# Designing a nanobody against a Marinobacter STAS domain-containing protein

Target, a STAS domain-containing protein from Marinobacter: MDGYGQGTGSGQEGGSVVTGQAQAQAVNAAGDSLPTFQLAPELLDRDVLALRKLGEGFLAEQGGSACRMDLAGIDRASSVLVSLMLCWKRQAEKQGAALEFTGVSDRLVDLARMGSVADYLGLVG

Starting nanobody, numbered sequentially along the chain: QVQLQESGGGLVQAGGSLRLSCAASGSISSNNLVGWYRQAPGKQREFVAISYSSLTYDAGSVKGRFTISRDNAKNTVYLQMNSLEPEDTAVYYCNVFRDGKSYWGQGTQVTVSA

Backbone model:
Amino acid sequence: MDGYGQGTGSGQEGGSVVTGQAQAQAVNAAGDSLPTFQLAPELLDRDVLALRKLGEGFLAEQGGSACRMDLAGIDRASSVLVSLMLCWKRQAEKQGAALEFTGVSDRLVDLARMGSVADYLGLVG
Amino acid sequence: QVQLQESGGGLVQAGGSLRLSCAASGSISSNNLVGWYRQAPGKQREFVAISYSSLTYDAGSVKGRFTISRDNAKNTVYLQMNSLEPEDTAVYYCNVFRDGKSYWGQGTQVTVSA
């Protein structure tokens, strides 16, 4: 239960990351210690395959480590996007990694609920 | 609040090479998505190459002829374009996606003559 135990509530700063000495405490420029892949709407609009492959590559880089995909840049819902999220969630499970989706719009949550996958994707608050 | 300026475009004969540069006004990190897109006359803007962390991905239309790279210390993104074909003629745009926002340059024209 170190710094990647962010989903467990208490004691999550068990710390894989220390800054300072190089660095004395966990630091990233954004103040966020979880690796995060931010989904770019341009790829969703122009090349869904590229977006899928980048997400797969991001997950592969994480191995079994917890990570996040941020959809704050996407303000619409589509079944293609739900399908991508399902593919990535399944890959994360195969790797033993905890994948969290953030910045998910209410419309996309509603679409995932209609497809009965919102709980699996972790989209219920 | 990232300003992007492309350079290095121009006229080149088929089979030739060009290297495009994109200077960013602020820091870019390995966790920012950086990429190149292009738009030929009468066509929609299309993805060319993207870089994220240690990952790169090129569009099938360029078939490994183009290589994206970046020098984060210089806040610069590059596109090495080899074996250019007339179909590569387009305005090339640099893109940085950061903190939920897309930033675009004004574009640089690449023209490949037969």
């Amino acid at each position: 239960m170190d710094g990647y135990g962010q989903g467990t509530g208490s004691g999550q700063e068990g710390g894989s990351v220390v800054t300072g000495q190089a660095q004395a405490q966990a630091v990233n420029a954004a103040g966020d210690s979880l690796p995060t892949f931010q989904l770019a709407p341009e790829l969703l609009d122009r090349d869904v395959l590229a977006l899928r492959k980048l997400g797969e590559g991001f997950l592969a880089e994480q191995g079994g480590s917890a990570c996040r995909m941020d959809l704050a840049g996407i303000d619409r819902a589509s079944s293609v996007l739900v399908s991508l999220m399902l593919c990535w969630k399944r890959q994360a499970e195969k790797q033993g990694a905890a994948l969290e989706f953030t910045g998910v719009s209410d419309r996309l949550v509603d679409l995932a609920r209609m497809g009965s996958v919102a709980d699996y994707l972790g989209l219920v608050g | 609040q990232v300003q992007l300026q492309e350079s290095g475009g121009g006229l080149v004969q088929a089979g030739g090479s060009l290297r495009l540069s994109c200077a960013a006004s602020g820091s870019i990190s390995s966790n920012n998505l950086v990429g190149w897109y292009r738009q030929a006359p009468g066509k929609q803007r299309e993805f060319v190459a993207i870089s994220y962390s240690s990952l790169t991905y090129d569009a099938g239309s360029v078939k490994g002829r183009f290589t994206i790279s970046r020098d984060n210390a210089k806040n610069t993104v590059y596109l090495q374009m080899n074996s250019l074909e007339p179909e590569d003629t387009a305005v090339y745009y640099c893109n940085v996606f950061r903190d939920g926002k897309s930033y675009w340059g004004q574009g640089t024209q690449v023209t490949v003559s037969a």

All structures and outcomes here come from computer prediction, and none is measured in an experiment.

## Side chains across the three CDRs

Trial 1. What does L33->M/F97->L, in the binder's CDR1 and CDR3, do to the starting design?

Result: The pair is predicted to be tolerated, and the start remains the running best. The pose shifts, and M33 rests against target F37, which L33 only grazes. The smaller L97 keeps target Q38, A40 and P41 but loses L39, so a gain may offset a loss.

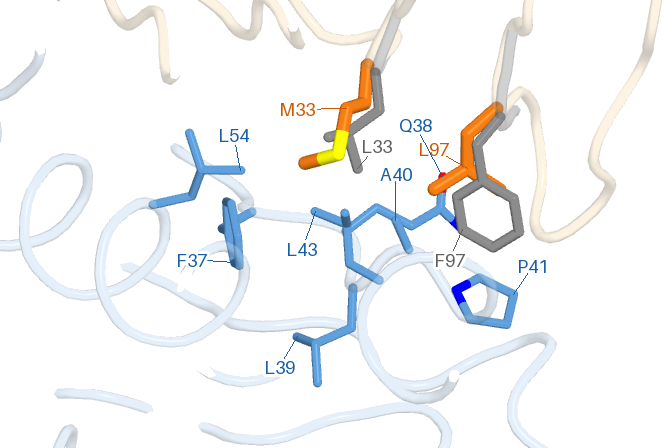
L33->M/F97->L near target F37 to P41, with the old binder laid onto the new pose, old side chains gray, new ones orange and target residues blue. These views use one predicted model apiece and draw its polar contacts as dashes; the description keeps to bonds found in a majority of the models.

Trial 2. How does Y52->F, in CDR2, fare?

Result: It is expected to neither help nor hurt, and is not kept. Removing the hydroxyl removes a hydrogen bond to the backbone of target T36, while the ring still lies against target F37 and F58. Aromatic packing appears to matter more than that bond.

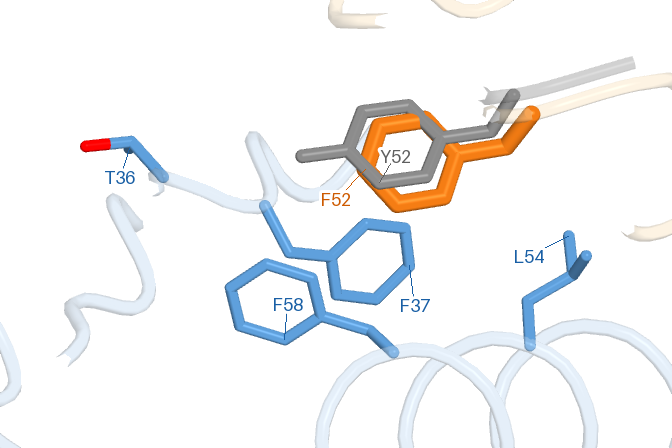
Y52->F beside target T36, F37, L54 and F58.

Trial 3. What follows from N95->L/F97->L, both in CDR3?

Result: This variant is a poorer predicted binder and is dropped. N95 originally just brushes target E42, and the variant cannot be placed reliably on the target. Since F97->L is tolerated in trial 1, suspicion falls on losing the polar N95, although M33 may have compensated there.

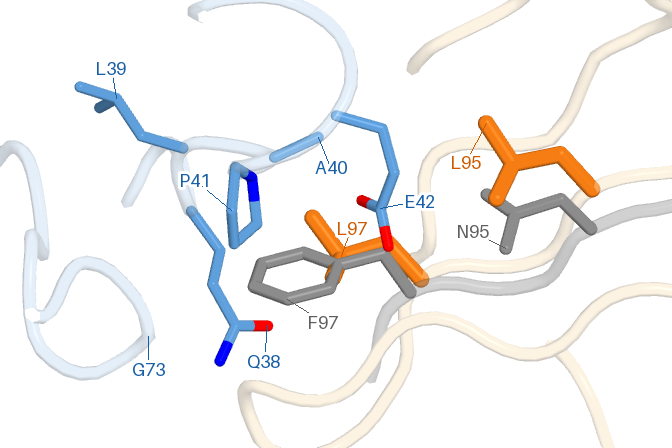
N95->L/F97->L with target Q38 to E42 and G73.

## CDR2 and the target's charged helix residues

Trial 4. How does S53->Q/S102->T, in CDR2 and CDR3, compare with the running best?

Result: It is expected to be a much weaker binder and is discarded. Binder S53 and S102 hydrogen-bond to target E61 and E42, respectively. Both replacements are polar but bulkier and might disturb those bonds, though without a dependable model of the complex neither can be singled out.

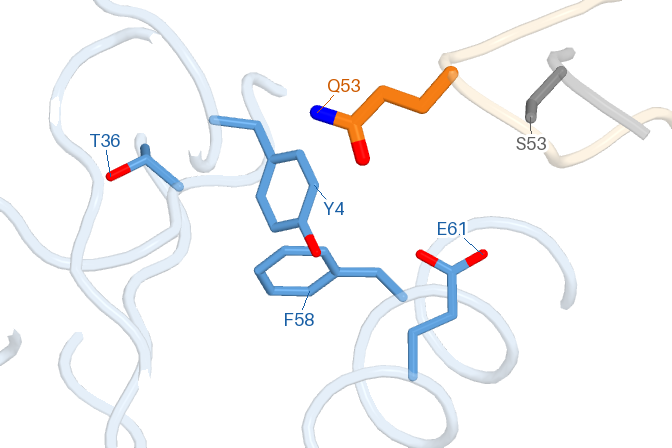
S53->Q near target T36, F58 and E61.

Trial 5. What is the effect of L33->I/S54->Y, in CDR1 and CDR2?

Result: The pair underperforms in silico and is not adopted. L33 has only marginal contact with target F37 and L54, whereas S54 hydrogen-bonds to target E61. A large ring may fit poorly in the serine's place, but the variant's placement is uncertain and isoleucine could contribute too.

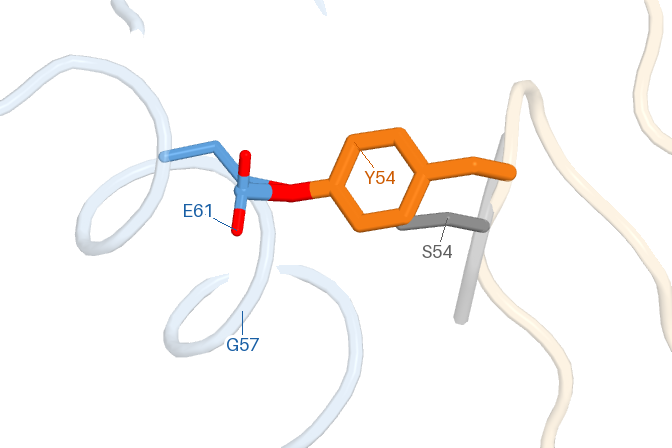
S54->Y beside target G57 and E61.

Trial 6. What happens with Y57->R/S102->L, in CDR2 and CDR3?

Result: These mutations are predicted to be severely damaging and are left behind. Y57 lies against target A50 and K53, so arginine would bring a positive charge near a lysine. Leucine cannot replace the hydrogen bond from S102 to target E42. Either could matter, and no trustworthy pose emerges to decide.

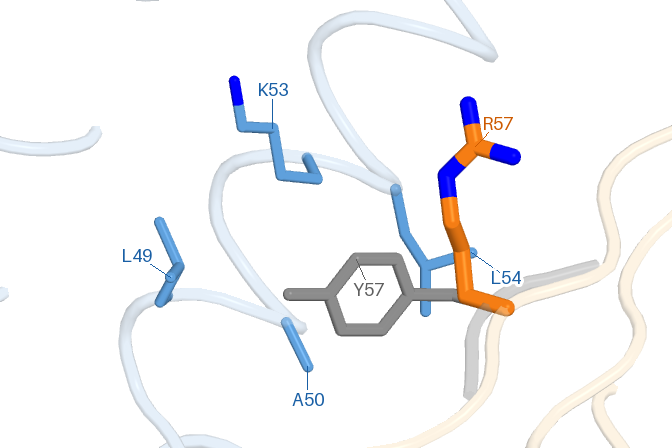
Y57->R near target A50, K53 and L54, with the variant laid onto the earlier design's pose.

## Around the target's Q38 strand

Trial 7. What does G100->N, in CDR3, change?

Result: It is expected to be a stronger binder and becomes the running best. Glycine offers only a backbone hydrogen bond to target Q38. Asparagine hydrogen-bonds to target D70 and fits against the loop residues A72 and G73. This added reach apparently outweighs the loss of a backbone hydrogen bond between framework R45 and target R46.

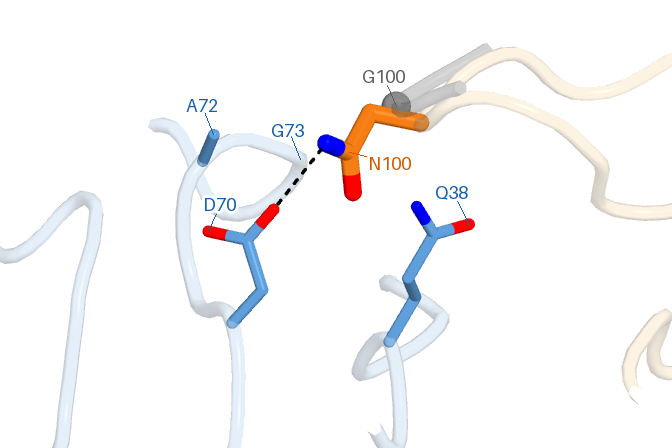
G100->N with target Q38, D70, A72 and G73.

Trial 8. With N100 in place, how does Y52->V/S54->K in CDR2 fare?

Result: The variant is a far poorer predicted binder and is rejected. Valine lacks the ring that meets target F37 and F58, and lysine replaces a short hydrogen-bonding partner of target E61. Its opposite charge does not rescue the pair, and with the binding arrangement unresolved, the blame cannot be divided.

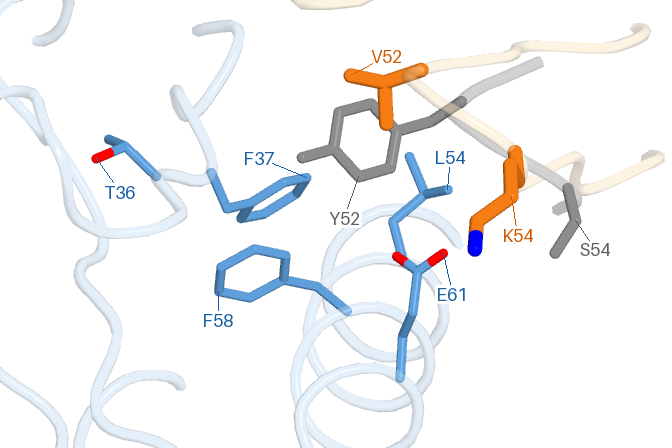
Y52->V/S54->K near target F37, F58 and E61.

Trial 9. What comes of L33->Q/D58->Y, in CDR1 and CDR2?

Result: The pair outperforms the running best in silico by a wide margin and replaces it. L33, by now touching target L43, gives way to a glutamine that hydrogen-bonds to the backbone of target Q38. An exposed strand backbone suits such an amide. Binder Y52 also gains contact with target L54, and N100 with target Q38. Position 58 has no consistent target contact before or after, making Q33 the likelier cause, though neither mutation is tried alone.

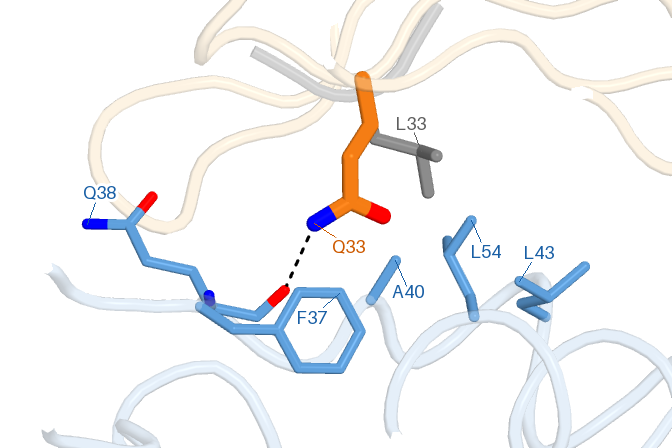
L33->Q beside target F37, Q38 and L43.

Trial 10. What does F97->Y do in CDR3?

Result: It is expected to hurt badly, so F97 stays. Phenylalanine covers target Q38, L39, A40 and P41. Tyrosine instead meets target T36, Q38 and D70, hydrogen-bonding to D70. Binder L55 gains target F58, but Y52 loses target L54, and both D99 and N100 lose their backbone hydrogen bonds to target Q38. The hydroxyl seems to favor a new arrangement that costs more than it gains.

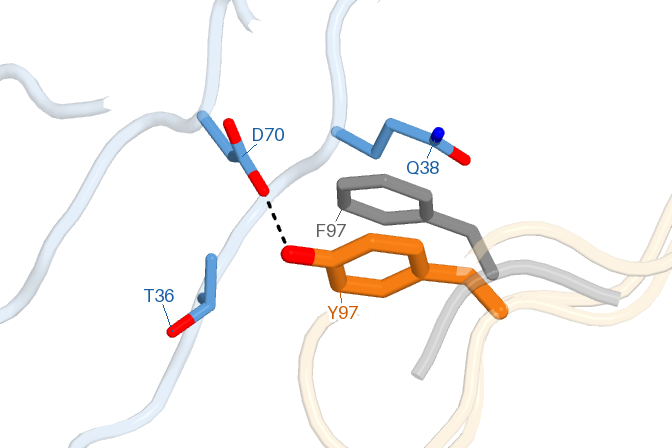
F97->Y with target T36, Q38 and D70, the old binder laid onto the new pose.

Trial 11. How does D99->S, also in CDR3, compare?

Result: The mutation is predicted to be tolerated, with no advantage, and is not kept. Serine preserves the backbone hydrogen bond to target Q38, although binder N100 no longer nestles against that residue. A bond made through the main chain plausibly asks little of the side chain.

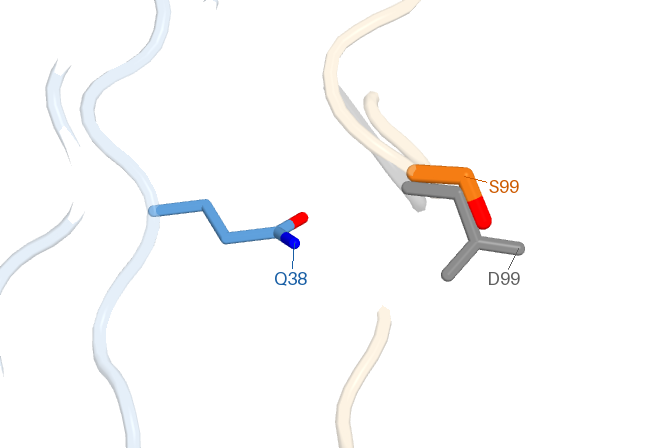
D99->S beside target Q38.

## CDR2 along the target's K53 to E61 helix

Trial 12. What is the outcome of Y52->F/Y57->Q in CDR2?

Result: Together they are predicted to be advantageous, giving a new running best. F52 keeps the tyrosine's contacts with target F37, L54 and F58. Q57 stays against target K53 and L54 but lacks the hydrogen bond that Y57 makes to the K53 backbone. Binder Q33 gains target F37 and L55 gains target F58, while framework K63 comes near the like-charged target K53. Trial 2 hints that Q57 drives the gain, perhaps by letting its neighbors settle closer, but that trial uses an earlier design.

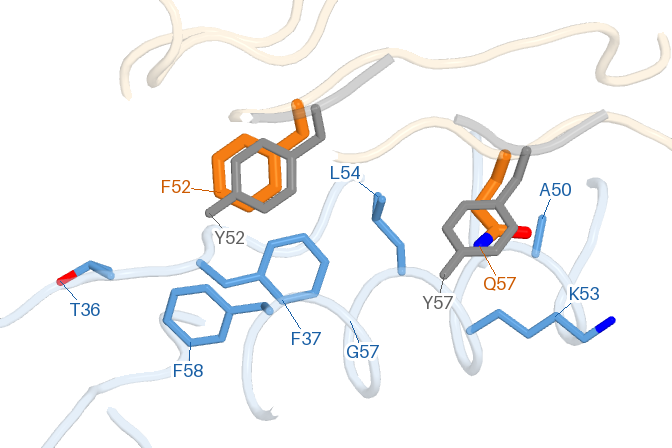
Y52->F/Y57->Q with target F37, K53, L54 and F58.

Trial 13. How does I50->F/F97->L, in CDR2 and CDR3, fare?

Result: It is expected to be a far weaker binder and is dropped. F50 keeps target L54 but exchanges L43 for F37, and L97 loses target L39 and P41. Binder Q33 gains contact with target Q38 and the lysine pairing eases, but Y37 loses target R46 and F52 loses target L54. The larger ring at 50 may disrupt the hydrophobic center, with the smaller residue at 97 adding to the loss.

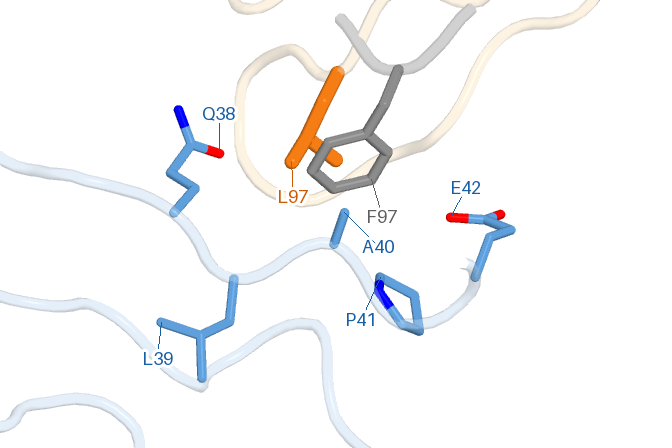
F97->L beside target Q38 to E42.

Trial 14. What about I50->P/S102->P, in the same two loops?

Result: This pair underperforms heavily in silico and is discarded. I50 normally sits against target L43 and L54, and S102 hydrogen-bonds to target E42. Proline restricts the backbone and lacks its hydrogen-bond donor, so either site could be distorted, but the predicted complex is too uncertain to show this.

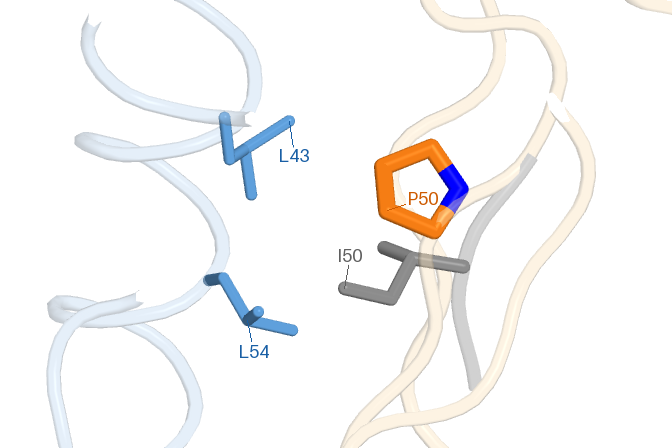
I50->P near target L43 and L54, with the variant laid onto the earlier design's pose.

Trial 15. What does F52->Y/S53->L do in CDR2?

Result: The variant is an equally good predicted binder, and the running best stands. Y52 regains the hydrogen bond to the target T36 backbone and keeps its hydrophobic partners. L53 trades a hydrogen bond to target E61 for simple contact with it. Position 53 can therefore accept a larger residue, so size alone is unlikely to explain trial 4.

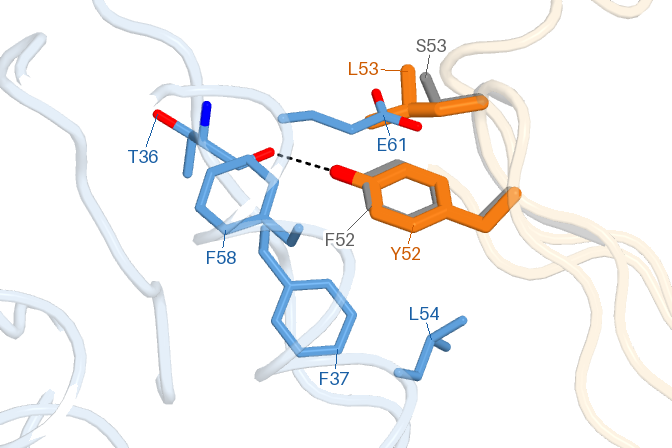
F52->Y/S53->L with target T36, F37, F58 and E61.

## CDR3 and its CDR2 partners

Trial 16. How does S54->N/D99->E, in CDR2 and CDR3, compare?

Result: Both mutations together are predicted to be tolerated, but are not carried forward. N54 still reaches target E61, now through a backbone hydrogen bond, and E99 retains the backbone bond to target Q38. Keeping both links probably accounts for the unchanged outcome.

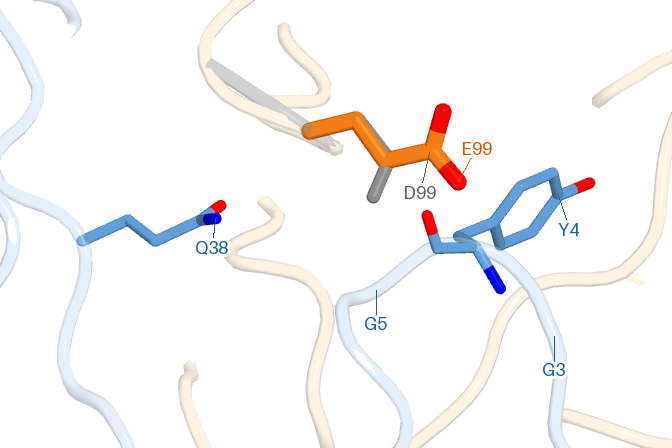
D99->E near target G3, Y4, G5 and Q38, with the old binder laid onto the new pose.

Trial 17. What follows from R98->F in CDR3?

Result: It is expected to make no real difference, and R98 stays. Arginine and phenylalanine alike only skim target Q38, which probably explains why exchanging a charge for a ring matters so little.

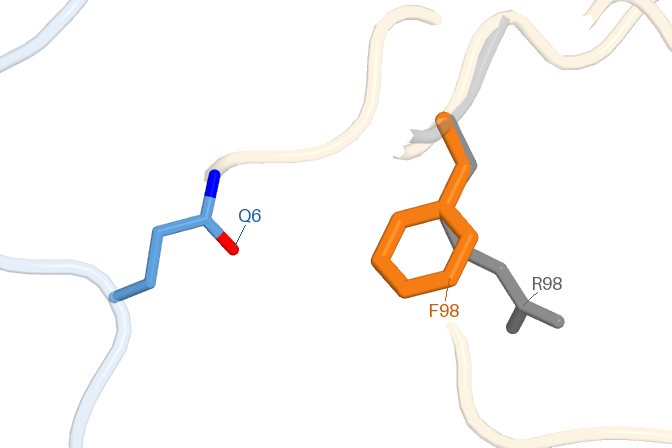
R98->F with target Q6.

Trial 18. What is the effect of I50->L/S102->D, in CDR2 and CDR3?

Result: The pair is predicted to be strongly damaging and is not adopted. Leucine changes the shape that fits between target L43 and L54, while aspartate would put a negative charge where serine bonds to target E42. Repulsion is plausible, but no reliable pose confirms it or clears the leucine.

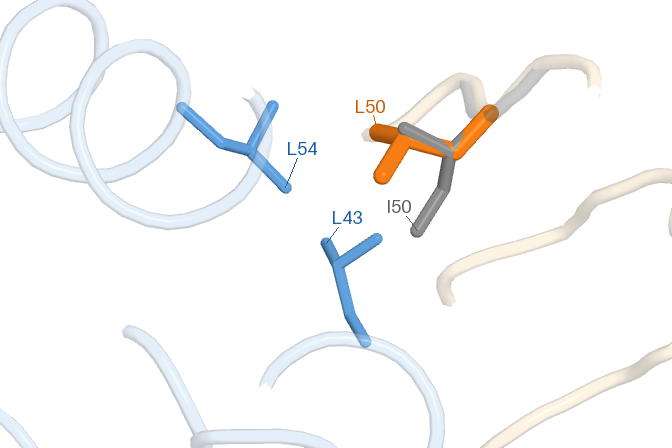
I50->L near target L43 and L54, with the variant laid onto the earlier design's pose.

## The whole interface

The best design overall comes from trial 12 and carries L33->Q/Y52->F/Y57->Q/D58->Y/G100->N. It is expected to be a much stronger binder than the start, and its interface is modelled with confidence.

Final sequence: QVQLQESGGGLVQAGGSLRLSCAASGSISSNNQVGWYRQAPGKQREFVAISFSSLTQYAGSVKGRFTISRDNAKNTVYLQMNSLEPEDTAVYYCNVFRDNKSYWGQGTQVTVSA

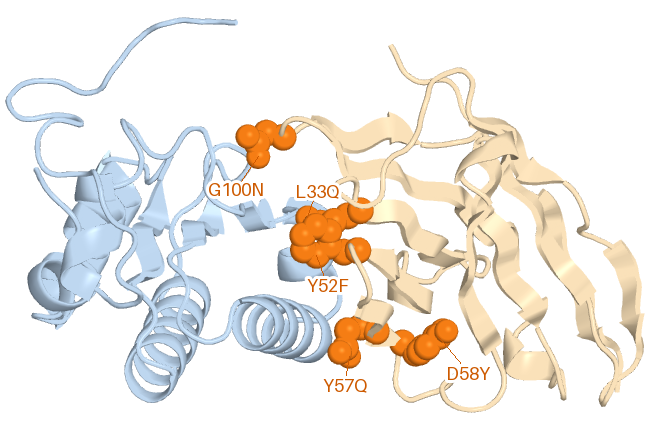
The final complex, with the target pale blue, the binder pale orange and the side chains that differ from the start shown as orange spheres.

## What this target wants from a binder

The predictions favor a hydrophobic center, with binder F47, I50, F52 and L55 covering target F37, L43, A50, L54 and F58. Position 52 takes either phenylalanine or tyrosine. Binder F97 lies along target Q38 to P41, where leucine is tolerated in one pairing and tyrosine is best avoided. Framework Y37 and W104 flank target E42.

Around this center, the predictions favor neutral amides. N100, the only individually isolated gain, reaches target D70, A72 and G73. Q33 bonds to the target Q38 backbone and Q57 lies against target K53 and L54, though they arrive together with Y58 and F52, respectively. Positions 98 and 99 are permissive, with the backbone bond from 99 to target Q38 surviving both substitutions.

Near target E61, serine or leucine suits binder position 53, and serine or asparagine suits 54, whereas pairs containing tyrosine or lysine at 54 fare poorly. The predictions also favor keeping I50, N95 and the S102 that bonds to target E42. Every variant that changes one of these is a poorer predicted binder, though each carries a second mutation, so their individual importance remains an inference.